Designing an antibody against a KTSC domain

The target is a KTSC domain-containing protein from Alphaproteobacteria, possibly just one domain of it, and the binder is an antibody Fv. All structures and outcomes here are model predictions, untested by experiment.

Target: MPSTAISRIEYEPGTGTLDVRFQDSGRLYRYYDVPERVYAAFRKSVSKGRFFNDHIRDRYDFAHISADGPGRAAA

Starting design: VH: EVQLQQSGTVLARPGASVKMSCKASGYTFTSRFLHWVKQRPGQGLEWIGTIFPGYGDTSYNQKFKGKAKLTAVTSASTAYMEVSSLTNEDSAVYYCTRREYGADYLMQYWGQGTSVTVSS VL: DVLMTQTPLSLPVSLGDQASISCRSSQSLLSSLGNNLLEWYLQKPGQSPKLLIYKGSNRASGVPDRFSGSGSGTDFTLKISRVEAEDLGVYYCFQLNKGRTFGGGTKLEIK

Computed backbone of the complex, before any changes:
Amino acid sequence: MPSTAISRIEYEPGTGTLDVRFQDSGRLYRYYDVPERVYAAFRKSVSKGRFFNDHIRDRYDFAHISADGPGRAAA
Amino acid sequence: EVQLQQSGTVLARPGASVKMSCKASGYTFTSRFLHWVKQRPGQGLEWIGTIFPGYGDTSYNQKFKGKAKLTAVTSASTAYMEVSSLTNEDSAVYYCTRREYGADYLMQYWGQGTSVTVSS
Amino acid sequence: DVLMTQTPLSLPVSLGDQASISCRSSQSLLSSLGNNLLEWYLQKPGQSPKLLIYKGSNRASGVPDRFSGSGSGTDFTLKISRVEAEDLGVYYCFQLNKGRTFGGGTKLEIK
């Protein structure tokens, strides 16, 4: 099973932007148009990885944000 | 092609209500916020509120709470705004608009606007 | 509520001039993600508003590089290095960090 351990989540209410950083890879993924109540549930969830897979991963547009700045959007 | 097609011009009397529409196409209507903006003739822009159609979640500028009501019919990919208790100050062009983000871009899509005239 | 103050209200220019428009907010526009949630729009007569700048300094797709946005926190500036006829209209700043508020507008017009 690929690791979905999440080291950090942050949310920008003004734009509905949710940043998810994965522990193993250190990669930062930015999800767009995420409703605030979805973020609130995510923040309170017992398993961040399971919540992400069930409710976030395939539901919202996203981009991978590289360490050198905004990179190309994931295809 | 993303398109937001708004309903036609409305002439209304004070005290009445108007319900205008914004039909969306070219994207997943239920999974994106849709915003509404007011512009009075010769004046600036005011943000009214937003709706997330998939959940029906809304958020309003405090000035418009009780004045504007945002709804959506997901099977028709159509958002609605109802403006109640009309006065001359409600005479305006009303826009619906949607944002599309990426890592290094932001695209916006605007409807053509719905003109509402309230005559005393 | 976040108040947005634009100056000047009217900016008469000659074609080819540099133009500078200021926008100040009553509260910081830096978001929890470190973005300046400040946008600039141009509205030409008879048209819907068009996005020029987002996140304080990023040009939207298709916007010529003569437009530049700068500033952070509470003070922001839109500059046009060489004004062209197609640039005339009303410019608005817009904050979306806490609620959403447009500035009052700046009319760019030929003197």

H: and L: mark the antibody's heavy and light chains, each numbered sequentially; unprefixed residues belong to the target.

At the start, H:Phe33, H:Phe52 and H:Tyr55 gather around Pro35, flanked by salt bridges from H:Arg32 to Asp61 and H:Asp57 to Arg37. CDR-H3 reaches Thr15 and Tyr32, while CDR-L1 surrounds Glu12. Each candidate is made from and compared with the reference, the best design so far.

Problem: Before we order H:G102S, is it predicted to hurt binding?

Solution: No, it is essentially neutral, and the reference stays. H:Gly102 in CDR-H3 makes a backbone hydrogen bond to Tyr32, whereas serine finds no lasting contact. That bond appears dispensable.

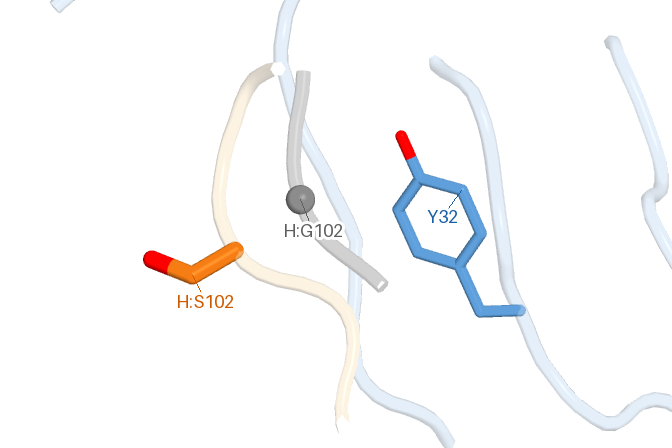
H:G102S beside Tyr32, with the old side chain gray, the new one orange and target residues blue. Here and below, any dashes link polar atoms that lie close in one sampled model; only those that persist from model to model count as bonds in the text.

Problem: Is the H:Y55F candidate predicted to bind worse than the reference?

Solution: No, better, and it becomes the reference. Either ring at this CDR-H2 position rests against Pro35, Arg37 and Val38, though H:Arg32 now stops packing on Asp33. The largely nonpolar patch may prefer a ring without a hydroxyl, which is costly to shield from water.

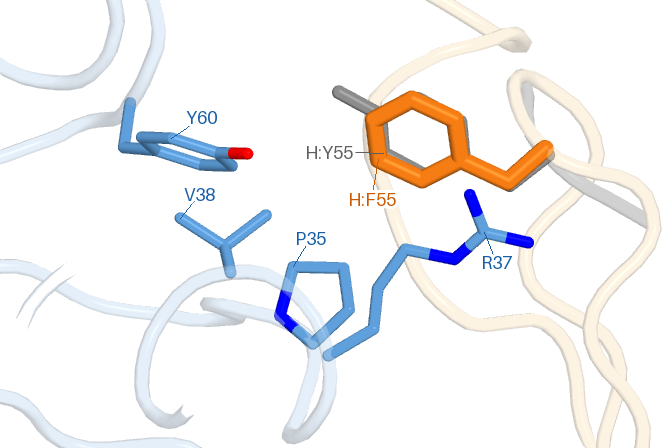
H:Y55F with Pro35, Arg37, Val38 and Tyr60.

Problem: If we swap in H:S31N, H:F33Y and H:A103S, does the modelled hold on the target change?

Solution: Yes, it improves, and all three carry forward. In CDR-H1, H:Asn31 grazes Arg59 and Tyr60 where serine grazed Asp33 and Arg59. H:Tyr33 keeps the packing on Asp33 and Pro35 but drops the backbone hydrogen bond to Asp33. In CDR-H3, H:Ser103 and H:Gly102 lose backbone bonds to Tyr32, and H:Tyr101 leaves Thr15.

In exchange, H:Arg32 bonds to the Arg59 backbone and packs on Tyr60, while the H:Tyr101 backbone bonds to Asp61. This closer engagement of the Arg59–Asp61 loop may explain the gain, but no single mutation can be credited.

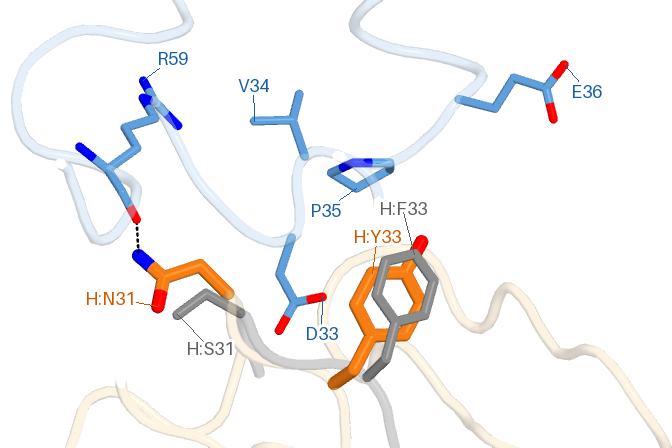
H:F33Y and H:S31N with Asp33, Val34, Pro35, Glu36 and Arg59.

Problem: Judge L:N97L: does predicted binding drop?

Solution: Yes, it drops, so L:Asn97 stays. Both side chains at this CDR-L3 position only brush Gly14, so the contacts do not explain the loss.

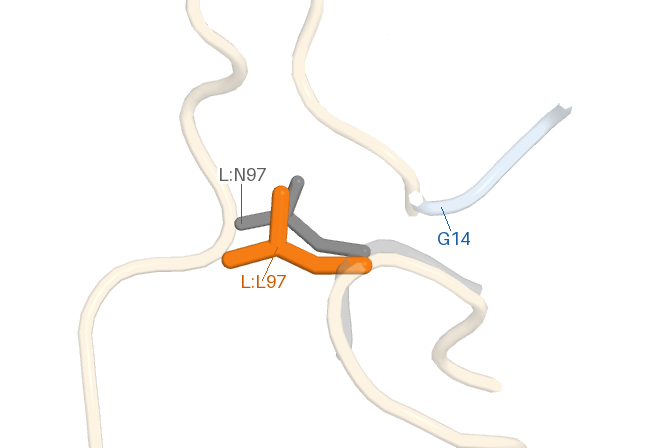
L:N97L near Gly14.

Problem: Does H:F52Y compromise binding in the model?

Solution: Yes, and the reference is kept. Both rings at this CDR-H2 position lie against Pro35 and Tyr60. The added hydroxyl gains no hydrogen bond to the target and may be unwelcome beside these residues.

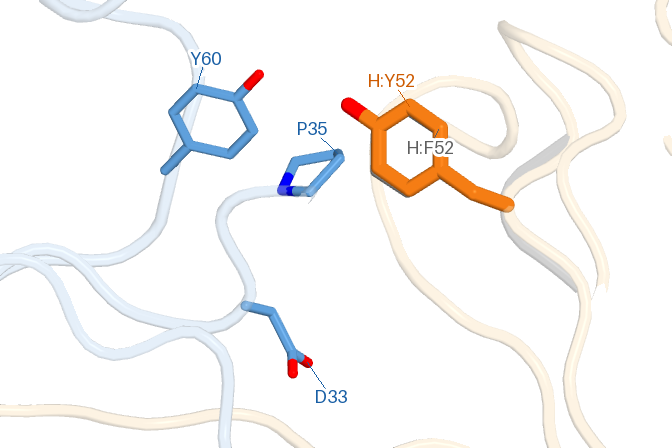
H:F52Y with Asp33, Pro35 and Tyr60.

Problem: Does L:K55L push predicted affinity up or down?

Solution: Up, making this the new reference. L:Lys55 in CDR-L2 puts a positive charge near the positive Arg30. Leucine is uncharged and merely skims Gly71, so the benefit probably comes from relieving repulsion.

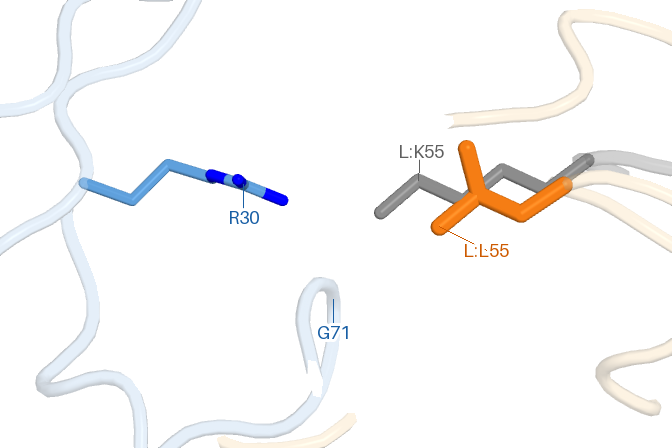
L:K55L with Arg30 and Gly71.

Problem: Before H:Y33T goes on the order sheet, should we expect it to hurt binding?

Solution: Yes, predicted binding suffers, and tyrosine stays. Threonine still meets Asp33 but gives up Pro35, presumably being too short to cover it. A new salt bridge from H:Arg98 to Asp61 does not compensate.

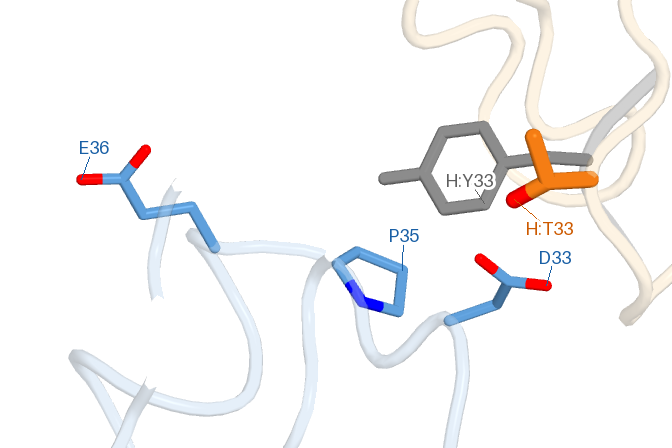
H:Y33T with Asp33, Pro35 and Glu36.

Problem: Is the H:R98M candidate a poorer binder than the reference in the model?

Solution: Yes, far poorer, and it is set aside. H:Arg98, at the base of CDR-H3, only just reaches Asp61. Methionine has no persistent target contact, and H:Arg32 loses its bond to the Arg59 backbone. The arginine may supply favorable charge near Asp61 or brace the neighboring loops.

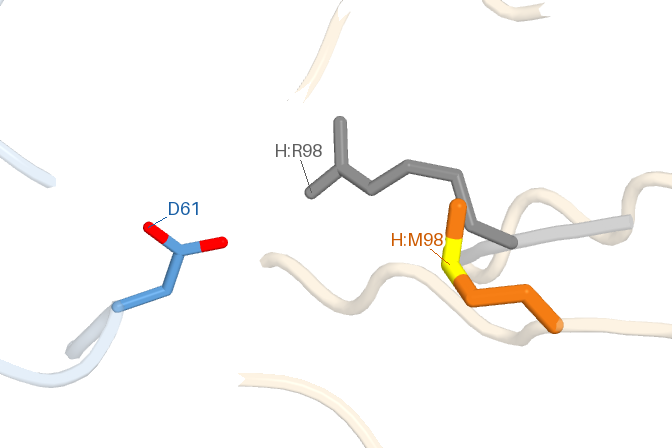
H:R98M near Asp61.

Problem: With H:Y101G swapped in, is the binder expected to hold on differently?

Solution: Yes, its predicted hold weakens, so the reference stands. H:Tyr101 packs against Tyr32 and Asp61 and makes a backbone bond to the latter; glycine scarcely meets either. H:Tyr33 gains a backbone bond to Asp33, but H:Glu100 now lies near the like-charged Asp61. Lost packing, a looser loop and repulsion could all contribute.

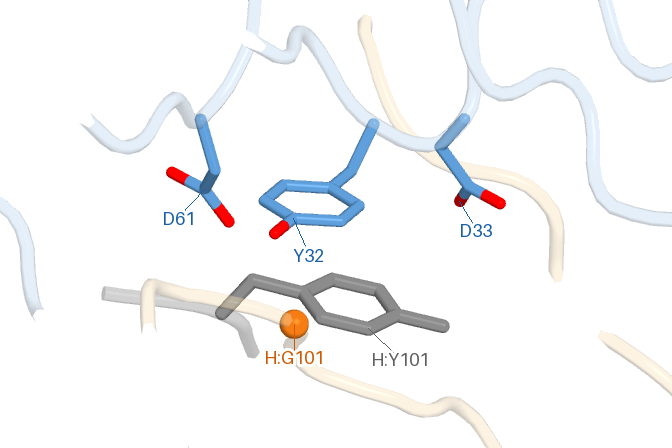
H:Y101G with Tyr32, Asp33 and Asp61.

Problem: Judge H:R32Y, H:F55D and H:R99L together: does computed binding fall?

Solution: Yes, steeply, and none is kept. The model cannot place this candidate reliably, so its contacts are unknown. The mutations remove the arginine that grips Arg59–Asp61, put a charge in place of the ring on Pro35 and Val38, and remove a CDR-H3 arginine bordering Asp33 and Asp61. Their shares of the loss cannot be separated.

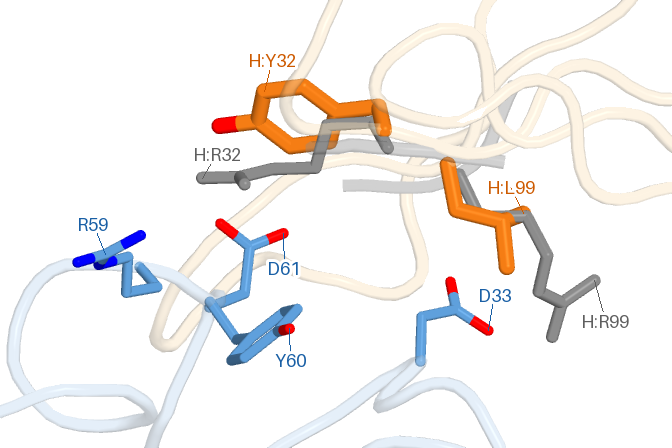
H:R32Y and H:R99L, laid onto the earlier design's pose, with Asp33, Arg59, Tyr60 and Asp61.

Problem: Tell me if L:N58D compromises predicted binding.

Solution: No, it remains about the same, and the reference is unchanged. Asparagine and aspartate both make only glancing contact with Gly71, suggesting that this CDR-L2 position is peripheral enough to tolerate the charge.

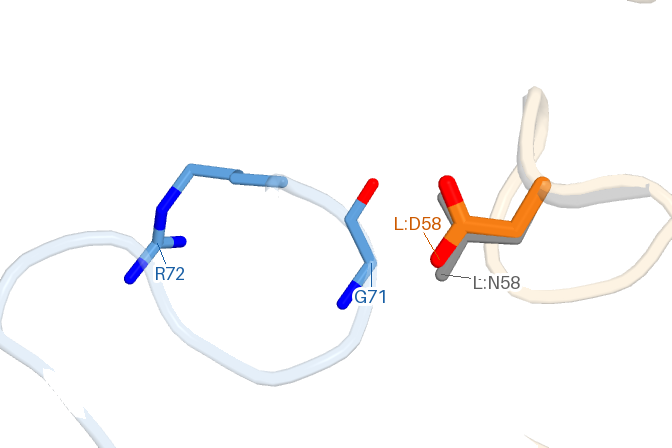
L:N58D with Gly71 and Arg72.

Problem: Which way do H:Y33A, H:G102F and L:N35D together move modelled affinity?

Solution: Sharply down, with no trustworthy pose, so the reference stays. Alanine removes the ring on Asp33 and Pro35, phenylalanine adds bulk where glycine skirts Phe62 and Ala63, and aspartate replaces a hydrogen-bond donor to Glu12 with a like charge. Any of these could be responsible.

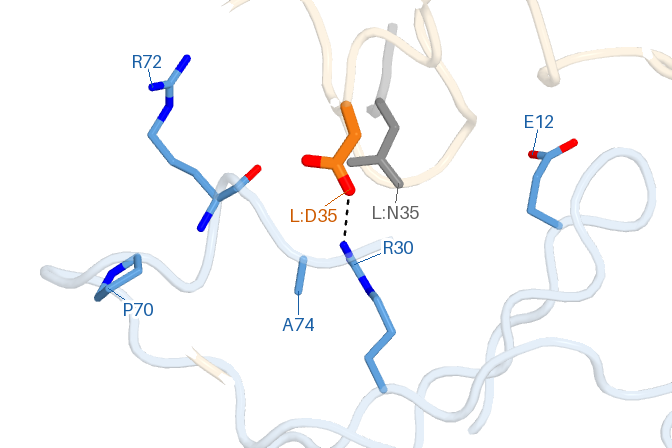
L:N35D with Glu12, Arg30, Pro70, Arg72 and Ala74.

Problem: Before we order H:D57R, does the model say it hurts binding?

Solution: Yes, severely, and aspartate stays. H:Asp57 in CDR-H2 forms a salt bridge with Arg37. With arginine there, the model finds no dependable pose; the likely cause is attraction turned into repulsion.

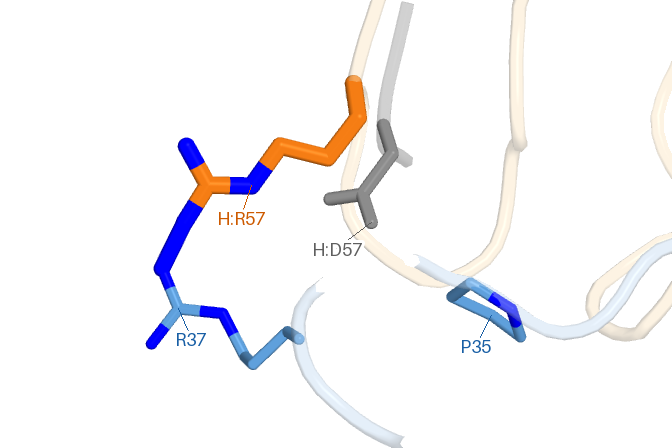
H:D57R with Pro35 and Arg37.

Problem: Is the H:R32P candidate expected to bind worse than the reference?

Solution: Yes, it is predicted to be worse and is dropped. Arginine bonds to the Arg59 backbone, packs on Tyr60 and pairs with Asp61, while proline only brushes Asp33. H:Asn31 takes over the Arg59 bond, and H:Tyr33 gains a backbone bond to Asp33 but leaves Pro35. These replacements apparently cannot match the lost charge pairing and packing.

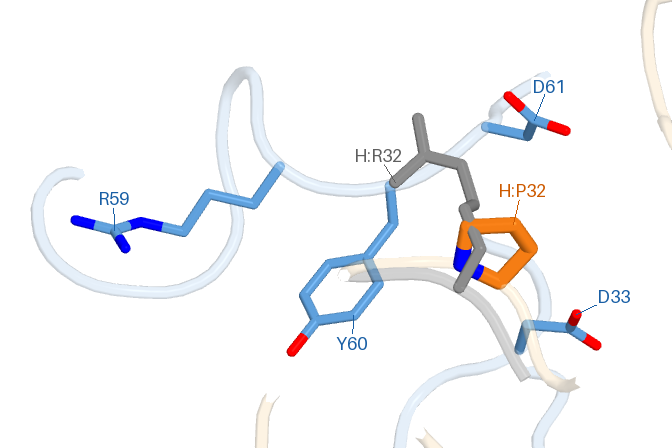
H:R32P with Asp33, Arg59, Tyr60 and Asp61.

Problem: If we swap in H:R98H, does the predicted grip change?

Solution: Yes, it loosens, and arginine is retained. Histidine loses the light contact with Asp61, although H:Asn31 gains a bond to the Arg59 backbone. Like methionine, mostly neutral histidine may lack the charge and reach this position needs.

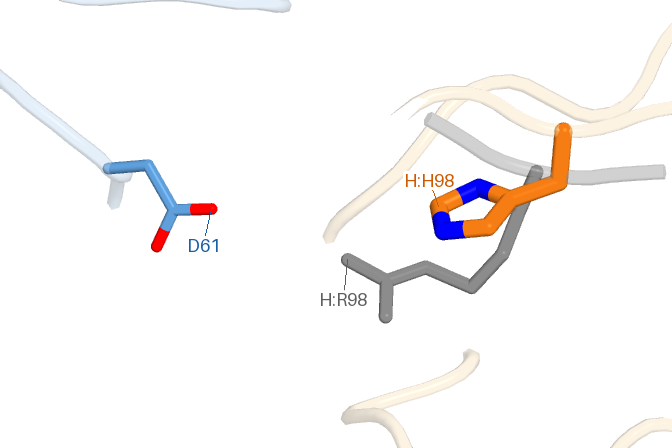
H:R98H near Asp61.

Problem: Judge L:L55I: does binding drop in the model?

Solution: No, it holds steady, and leucine remains. Isoleucine gives up the faint touch on Gly71 at no evident cost, supporting the idea that removing lysine's charge is what matters here.

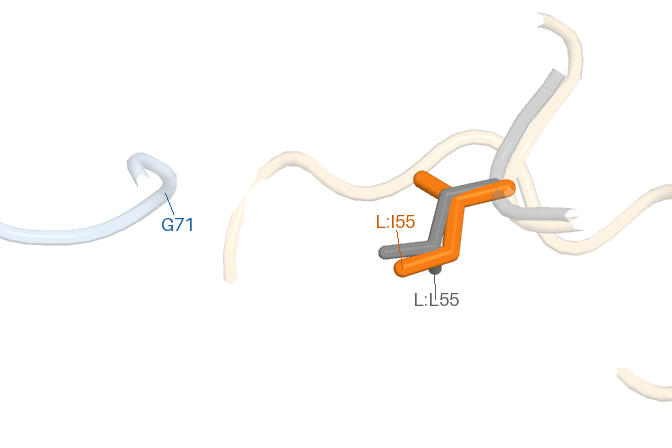
L:L55I near Gly71.

Problem: Do H:D104V, L:S31H and L:L55V together compromise predicted binding?

Solution: Yes, greatly, and the reference stands. The two valines lose marginal contacts, with Ala73 in the heavy chain and Gly71 in the light. L:His31 keeps serine's hydrogen bond and packing with Glu12, but L:Ser32 loses its bond to the Tyr11 backbone and L:Leu33 lifts off Glu12 and Thr17. The larger histidine may displace CDR-L1, though it is not tested alone.

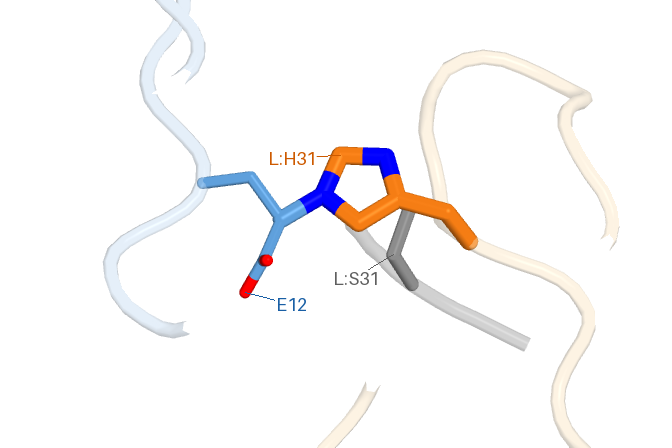
L:S31H beside Glu12.

The best design overall carries H:S31N, H:F33Y, H:Y55F, H:A103S and L:K55L. It is predicted to bind far better than the start, with a confidently modelled interface.

Final design: VH: EVQLQQSGTVLARPGASVKMSCKASGYTFTNRYLHWVKQRPGQGLEWIGTIFPGFGDTSYNQKFKGKAKLTAVTSASTAYMEVSSLTNEDSAVYYCTRREYGSDYLMQYWGQGTSVTVSS VL: DVLMTQTPLSLPVSLGDQASISCRSSQSLLSSLGNNLLEWYLQKPGQSPKLLIYLGSNRASGVPDRFSGSGSGTDFTLKISRVEAEDLGVYYCFQLNKGRTFGGGTKLEIK

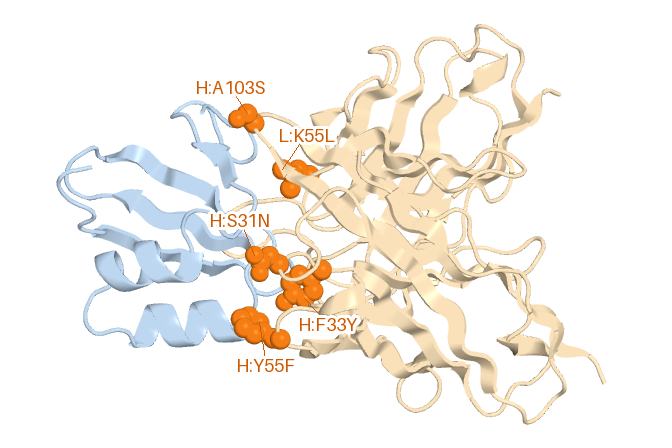
The final complex, with the target pale blue, the binder pale orange and side chains that differ from the start as orange spheres.

The predictions favor aromatic rings around Pro35: phenylalanine over tyrosine at H:52 and H:55, and tyrosine over threonine at H:33. H:Tyr101 supplies another useful ring against Tyr32 and Asp61. They also favor complementary charges, with H:Asp57 facing Arg37, and H:Arg32 and H:Arg98 near Asp61.

On the light chain, the modelled interface uses small polar donors, L:Ser31 and L:Asn35, at Glu12, with L:Leu33 and L:Leu37 packing alongside, although their individual roles are untested. Near Arg30, L:55 does well with uncharged leucine or isoleucine.

The predictions argue against positive charges facing Arg30 or Arg37, against shrinking the rings at H:33 and H:101, and against assuming that a lightly touching residue, such as H:Arg98 or L:Asn97, is free to change.